# Mutating a nanobody against a winged helix-turn-helix regulator

The target is a winged helix-turn-helix transcriptional regulator from an unclassified Mesorhizobium, possibly just one domain of it. The site spans its N-terminal segment, a neighboring strand and one face of a helix.

Target sequence: MLTLTLRRLERDGLVKRTAYPTIPLKVEYELTEMGHSLIQPLEALSSWGQQNRSAIEASRRDYDRDVAAGS

Starting nanobody: QVQLQESGGGLVQAGSSLRLACAATGSIFAILRMGWYRQAPGKQRGMVAIIRYDGSANYADSVKGRFTISRDNAKNTVYLQMNSLKPEDTATYYCHAVALTITGEELVQDDYWGQGTQVTVSS

This is the structural model for those sequences.
Amino acid sequence: MLTLTLRRLERDGLVKRTAYPTIPLKVEYELTEMGHSLIQPLEALSSWGQQNRSAIEASRRDYDRDVAAGS
Amino acid sequence: QVQLQESGGGLVQAGSSLRLACAATGSIFAILRMGWYRQAPGKQRGMVAIIRYDGSANYADSVKGRFTISRDNAKNTVYLQMNSLKPEDTATYYCHAVALTITGEELVQDDYWGQGTQVTVSS
Repeated sequence: MLTLTLRRLERDGLVKRTAYPTIPLKVEYELTEMGHSLIQPLEALSSWGQQNRSAIEASRRDYDRDVAAGS
Repeated sequence: QVQLQESGGGLVQAGSSLRLACAATGSIFAILRMGWYRQAPGKQRGMVAIIRYDGSANYADSVKGRFTISRDNAKNTVYLQMNSLKPEDTATYYCHAVALTITGEELVQDDYWGQGTQVTVSS
């Protein structure tokens, strides 16, 4: 449900990216110390999203219908 | 993707104990929360016990003092020790996890459910 860009998280110091010079290129990510503190807010946001799932899905259907009609 | 596999259910007499296990496998970056929910026929699925990223646990009032959730981080596995079982504990027990996975250059948060394991407590 929730999607975060790894490059933005790296730029913000929330994940550490490690690239290994292999073929093919291997890239690994891990949470920084500050990144671990993001887990609790993400957990809370997940709970909120689950509680509101039906309303969000209804809003998405209305939006997608209106965009298709106005295109 | 994350797969959750439950085990340890069965038929027991009231007063007995059971230990449920749930193993998480797949492309897991981090597990934010894991736990157990249960559903009896004709009822809504309800929380039984959860364990959070920081190791803290929450329990439904109906199981406090009888059930204990624990975690083995090396195995991505949670356990539910169920003591002093009552007929009212009869239900299908589902493992649930909120996890982060990596897909391409994105970190994706989603929730996952197991197939469920039956616990039946007879008088």

Residues are numbered sequentially along each chain, without an antibody numbering scheme. All structures and binding outcomes here come from modelling, not from measurement.

Initially, the nanobody's CDR1 and CDR2 loops meet the target helix around I39 and E43, while CDR3 pairs backbone to backbone with target L2, L4 and L6. Each mutant is compared with the parent sequence, the best design up to that point. All mutations are in the nanobody.

## L100I and E106R

What do L100I and E106R do in CDR3? Predicted affinity falls. In the parent, L100 rests against target L42 and E106 against target T3. The mutant cannot be placed reliably, so contacts cannot tell us whether the altered branching or the reversed charge is responsible.

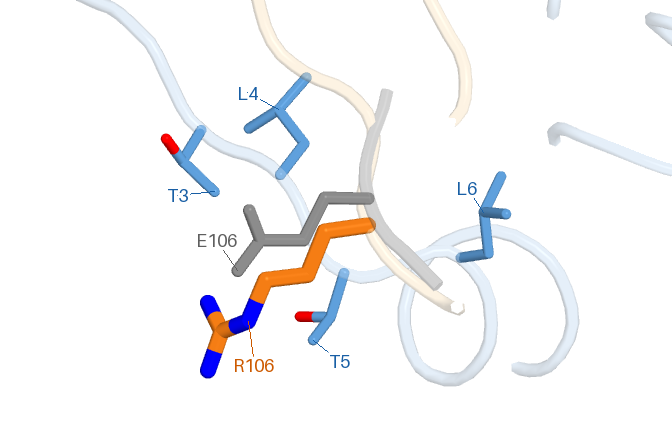
E106R near target T3 to L6, with the old side chain gray, the new one orange and target residues blue. Throughout, dashed lines are the polar contacts of just the one model drawn; some don't hold up in repeat predictions, and the text doesn't count them.

## T103R and E106D

How does CDR3 take T103R and E106D? Predicted affinity rises, and this mutant becomes the parent sequence. R103 grazes target M1, whereas threonine had no consistent partner. D106 keeps the negative charge and the contact with target T3 on a shorter side chain. These small differences do not clearly explain the gain.

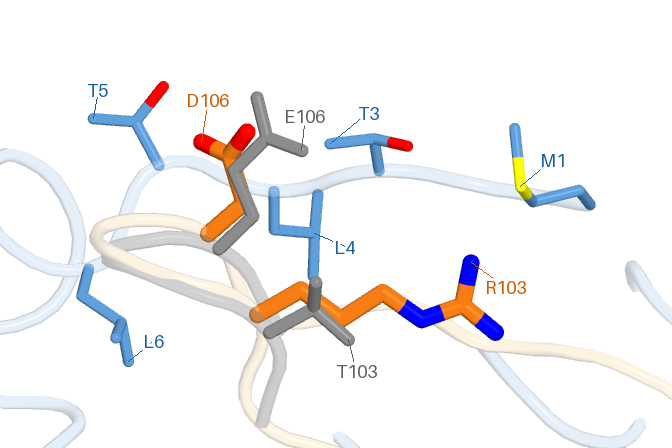
E106D and T103R beside target M1 and T3 to L6.

## L32R and D54Y

What follows from L32R in CDR1 and D54Y in CDR2? Predicted affinity falls sharply, and no dependable binding pose emerges. The parent's L32 lies against target I39 and L42, while D54 only brushes target Q40. A long, charged arginine may suit that hydrophobic patch poorly, though the tyrosine could also contribute.

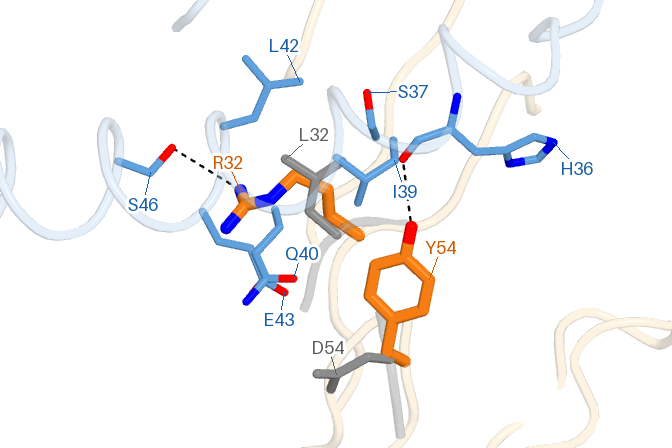
L32R and D54Y by target I39, Q40, L42 and E43.

## E105K and V108L

What about E105K and V108L in CDR3? They lower predicted affinity. K105 keeps the backbone hydrogen bond to target L6, and residue 108 shifts from target M1 to T3. Lysine might be unwelcome near the positive target R7, but the contacts do not establish this.

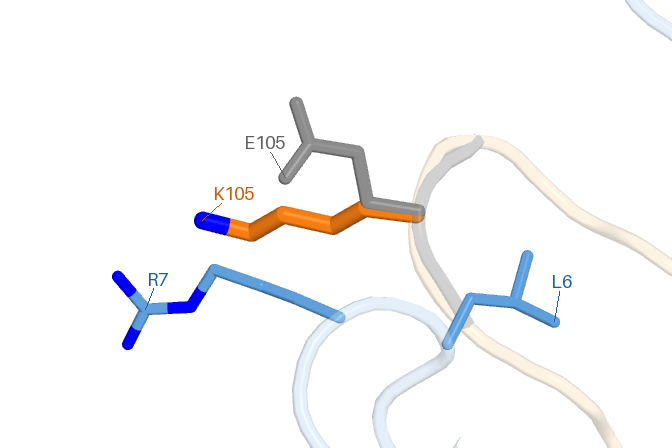
E105K near target L6 and R7.

## L107V and V108M

How do the CDR3 neighbors L107V and V108M fare? Predicted affinity drops. V107 retains the backbone bond to target L4 and contact with target L6 and L9, but M108 gives up target M1 and only skims L2 and T3. Nanobody L100 leaves target L42, while F29 gains target V15. Looser CDR3 packing is a possible cause.

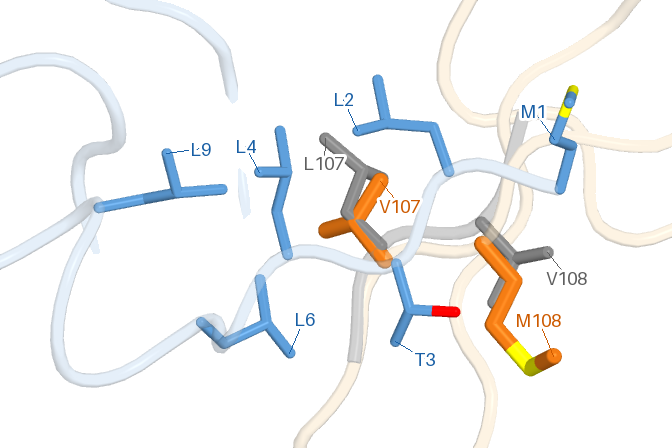
L107V and V108M along target M1 to L4, L6 and L9.

## A30V and Q109E

What happens with A30V in CDR1 and Q109E in CDR3? Predicted affinity rises, and both mutations join the parent sequence. V30 reaches target I39, which alanine did not reliably contact. E109 trades glutamine's contacts with target L42 for hydrogen bonds to target S46 and, additionally, the L2 backbone. Its carboxylate is a good acceptor for such bonds.

Elsewhere, nanobody D54 gains a hydrogen bond to target Q40 and R33 settles against target S47. The new contacts seem to outweigh nanobody L32 leaving target I39 and L42, and L100 leaving target L42.

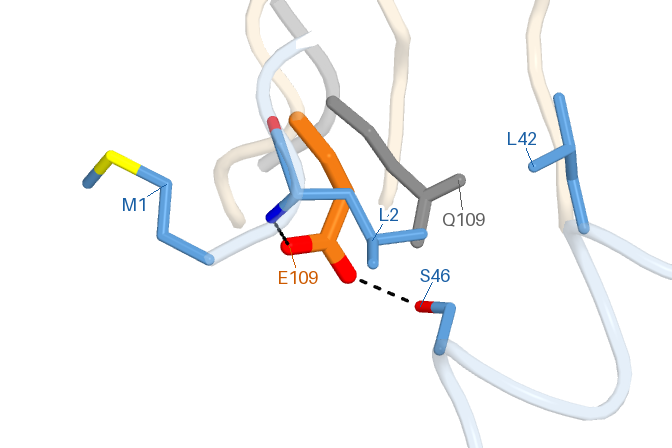
Q109E among target M1, L2, L42 and S46.

## F29V and L107V

What comes of two smaller side chains, F29V in CDR1 and L107V in CDR3? Predicted affinity falls. The F29 ring covers target Y29, E30 and L31, but valine reaches only L31. V107 keeps leucine's contacts, so lost coverage at nanobody position 29 is the more visible explanation.

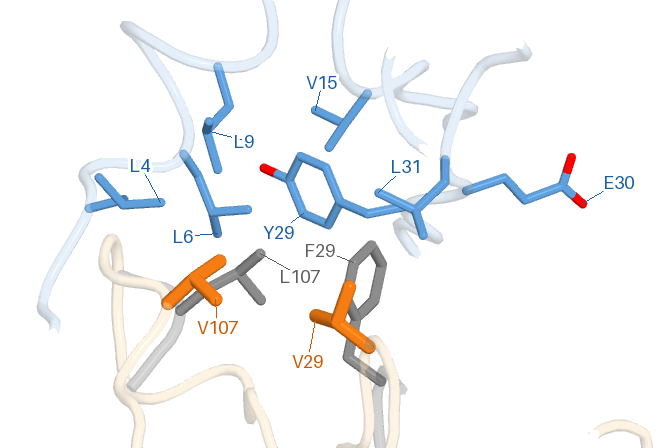
L107V and F29V with target L6, L9, Y29, E30 and L31.

## L32Y and Y53F

How do L32Y in CDR1 and Y53F in CDR2 affect binding? Predicted affinity falls steeply. F53 stays on target I39 but, lacking a hydroxyl, loses the hydrogen bond to target H36. Y32 spreads beyond leucine's contact with target E43 onto L42 and S46, and neighboring nanobody R33 loses its hydrogen bonds to target S46 and Q50. The larger ring may disturb that polar network.

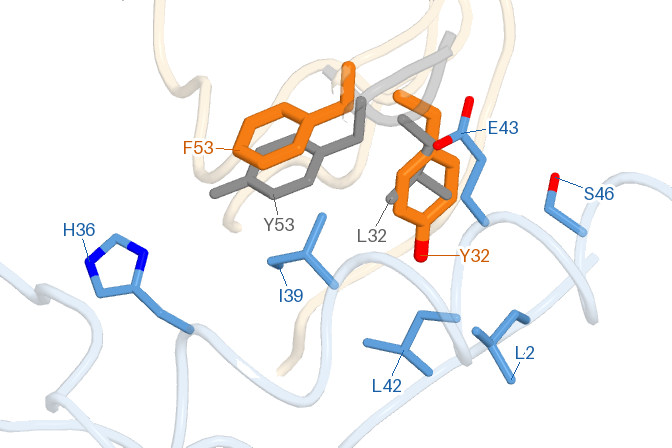
L32Y and Y53F against target H36, I39, L42, E43 and S46.

## L32F and V98L

And L32F in CDR1 with V98L in CDR3? The result is a large fall in predicted affinity. F32 adds target L2, I39 and L42 to its E43 contact, while residue 98 still only grazes target S46 and Q50. Nanobody R33 again loses its bonds to those two residues, suggesting that a ring at position 32 gains contact at its neighbor's expense.

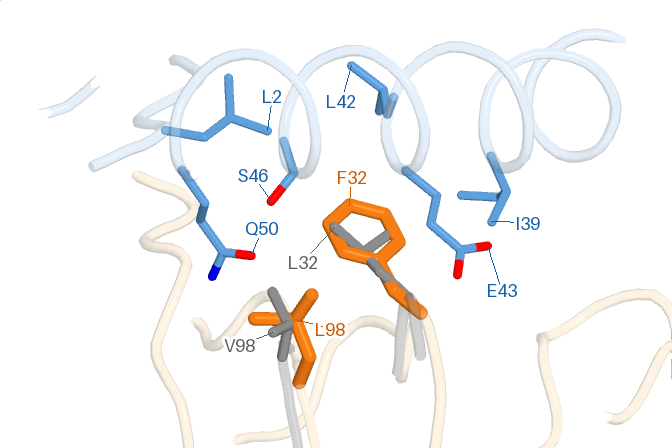
L32F and V98L near target I39, L42, E43, S46 and Q50.

## V108I and E109Q

What do V108I and E109Q do in CDR3? Predicted affinity drops a long way. I108 adds target T3 to its M1 contact, but Q109 loses the hydrogen bond to target S46 and the additional one to the L2 backbone. Nanobody Y53 and D54 also lose their bonds to target H36 and Q40. This supports a role for glutamate at 109, without isolating it.

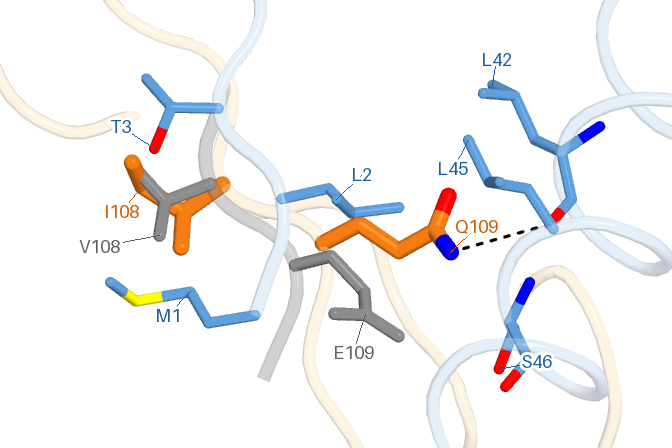
E109Q and V108I beside target M1, L2, T3 and S46.

## F29E and Y53L

What is the effect of F29E in CDR1 and Y53L in CDR2? Predicted affinity falls heavily. Of the F29 ring's partners, glutamate keeps only a glancing contact with target Y29, and its charge probably suits this partly hydrophobic surface poorly. L53 still meets target I39 but cannot hydrogen bond to H36. Nanobody D54 also loses its bond to target Q40.

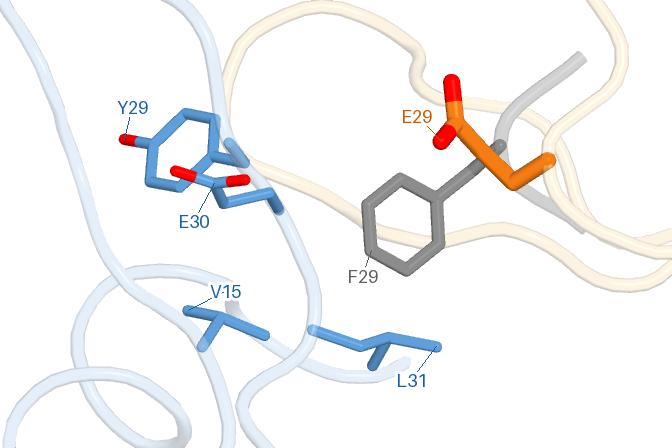
F29E facing target V15, Y29, E30 and L31.

## F29W and R33Y

How does CDR1 respond to F29W and R33Y? There is a steep fall in predicted affinity. W29 keeps phenylalanine's contacts, adding target V15 and a hydrogen bond to the target Y29 backbone. Y33, however, merely leans on target E43, losing arginine's salt bridge there and its hydrogen bonds to target S46, S47 and Q50. That loss is the likelier cause, so tryptophan's own value remains open.

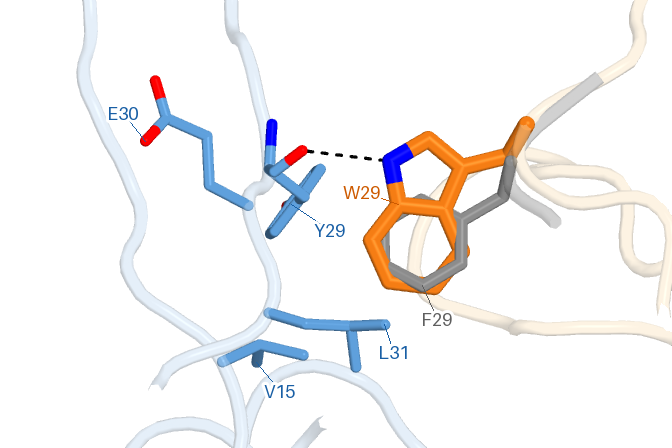
F29W with target V15, Y29, E30 and L31.

## A57T and T101I

What do A57T in CDR2 and T101I in CDR3 bring? Predicted affinity rises, and the parent sequence takes on both. Neither position touches the target consistently, before or after, so contacts do not explain the gain. An effect on loop shape is conceivable.

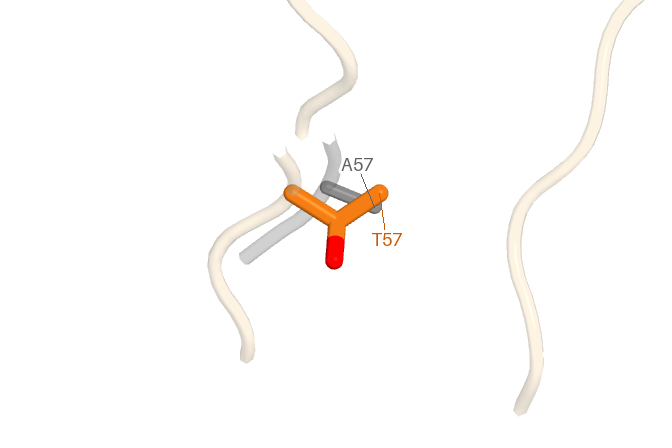
A57T, with no target residue near enough to draw.

## L32Y and Y53H

What if L32Y in CDR1 is paired with Y53H in CDR2? Predicted affinity falls sharply. Y32 extends from target E43 onto I39, L42 and S46, while H53 keeps target I39 but loses the bond to H36. Nanobody R33 no longer nestles against target S46, and I102 leaves target L6 and Y29. Extra bulk at 32 again appears to unsettle other contacts.

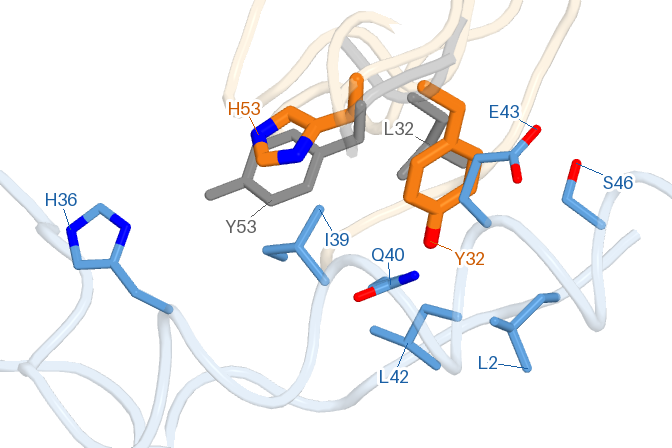
L32Y and Y53H near target H36, I39, L42, E43 and S46.

## R52Y and E109K

How do R52Y in CDR2 and E109K in CDR3 fare? They bring a large drop in predicted affinity. Uncharged Y52 cannot replace arginine's salt bridge to target E43. K109 keeps the backbone pairing with target L2 but loses glutamate's other hydrogen bonds, to target L2 and S46. Nanobody V30 also leaves target I39. Either mutation could account for the drop.

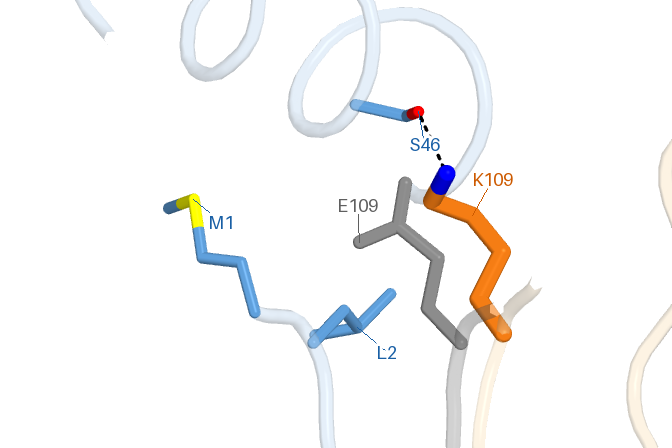
E109K beside target M1, L2 and S46.

## F29V and L107V

What do F29V and L107V do in the current parent sequence? Predicted affinity falls again. V29 holds target L31 but loses Y29 and E30. V107 keeps its backbone bond to target L4, yet no longer nestles against that residue as leucine does. Valine seems too short to cover these surfaces.

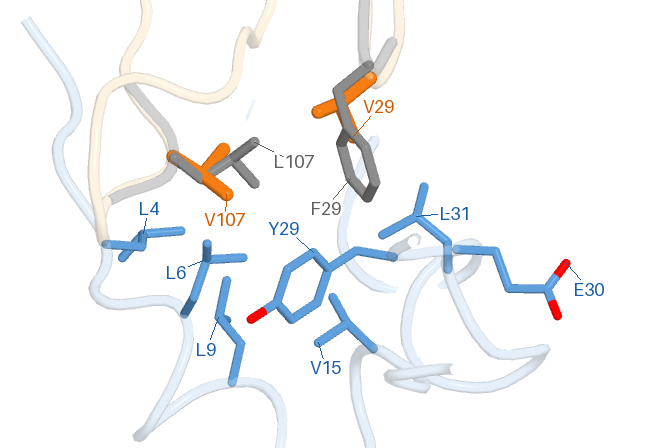
L107V and F29V with target L4, L6, L9 and Y29 to L31.

## L100V and V108T

What follows from L100V and V108T in CDR3? Predicted affinity falls far below the parent's. V100 loses leucine's faint contact with target I39 and L42, while residue 108 moves from skimming target L2 and T3 to resting on M1. Nanobody I102 comes away from target L6 and Y29, hinting at a shifted loop. A new salt bridge from nanobody D111 to target R53 does not compensate.

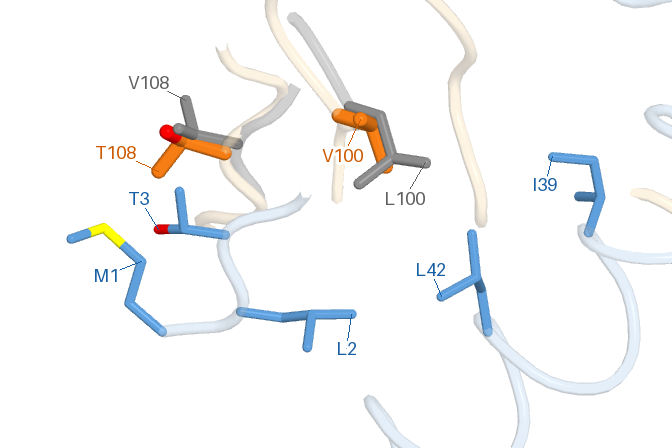
V108T and L100V near target M1, L2, T3, I39 and L42.

## L107W and E109L

How does CDR3 take L107W and E109L? Predicted affinity plunges, and the mutant has no reliable pose. In the parent, L107 sits among target L4, L6 and L9, where tryptophan may be too bulky. Leucine at 109 also lacks the carboxylate that bonds to target S46.

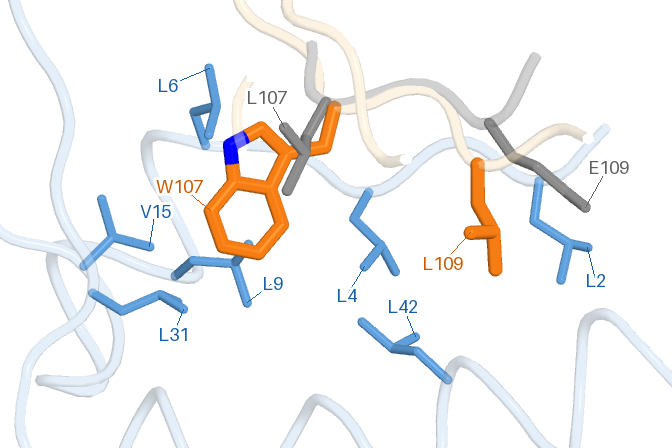
L107W and E109L near target L2, L4, L6, L9 and L42.

## The final design and what the target wants

The best design carries A30V, A57T, T101I, T103R, E106D and Q109E. Its predicted affinity is far above the starting nanobody's, and its interface is modelled with moderate confidence.

Final nanobody: QVQLQESGGGLVQAGSSLRLACAATGSIFVILRMGWYRQAPGKQRGMVAIIRYDGSTNYADSVKGRFTISRDNAKNTVYLQMNSLKPEDTATYYCHAVALIIRGEDLVEDDYWGQGTQVTVSS

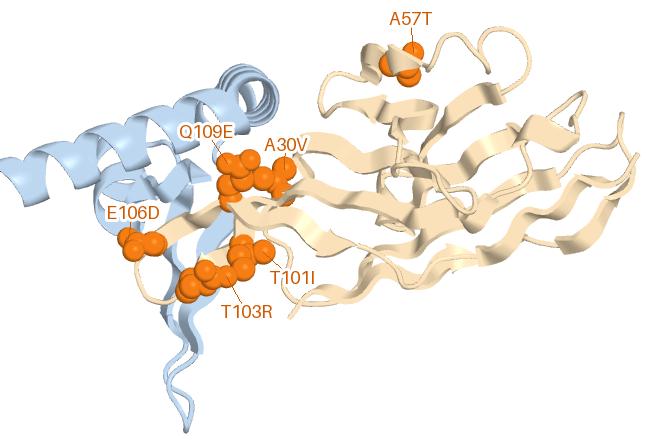
The final complex, with the target pale blue, the nanobody pale orange and side chains that differ from the start as orange spheres.

Because mutations come in pairs, preferences at single positions are inferences. Along the target helix, the predictions favor nanobody R33 and R52 to pair with target E43, with R33 also bonding to target S46, S47 and Q50. They favor a small hydrophobic V30 against target I39, the Y53 hydroxyl for target H36, and D54 for target Q40.

At the target's N-terminus, they favor CDR3 backbone pairing through positions 105, 107 and 109, with leucine at 107 among the target's leucines and glutamate at 109 reaching target S46. Nanobody I102 adds hydrophobic contact with target L6 and Y29, and an aromatic ring at nanobody position 29 covers target Y29 to L31.

The predictions argue against rings or arginine at nanobody position 32, valine at 29 or 107, positive charge at 105, 106 or 109, and replacing L100 or V108. Above all, they disfavor adding bulk at the expense of the hydrogen bonds and salt bridges along the helix.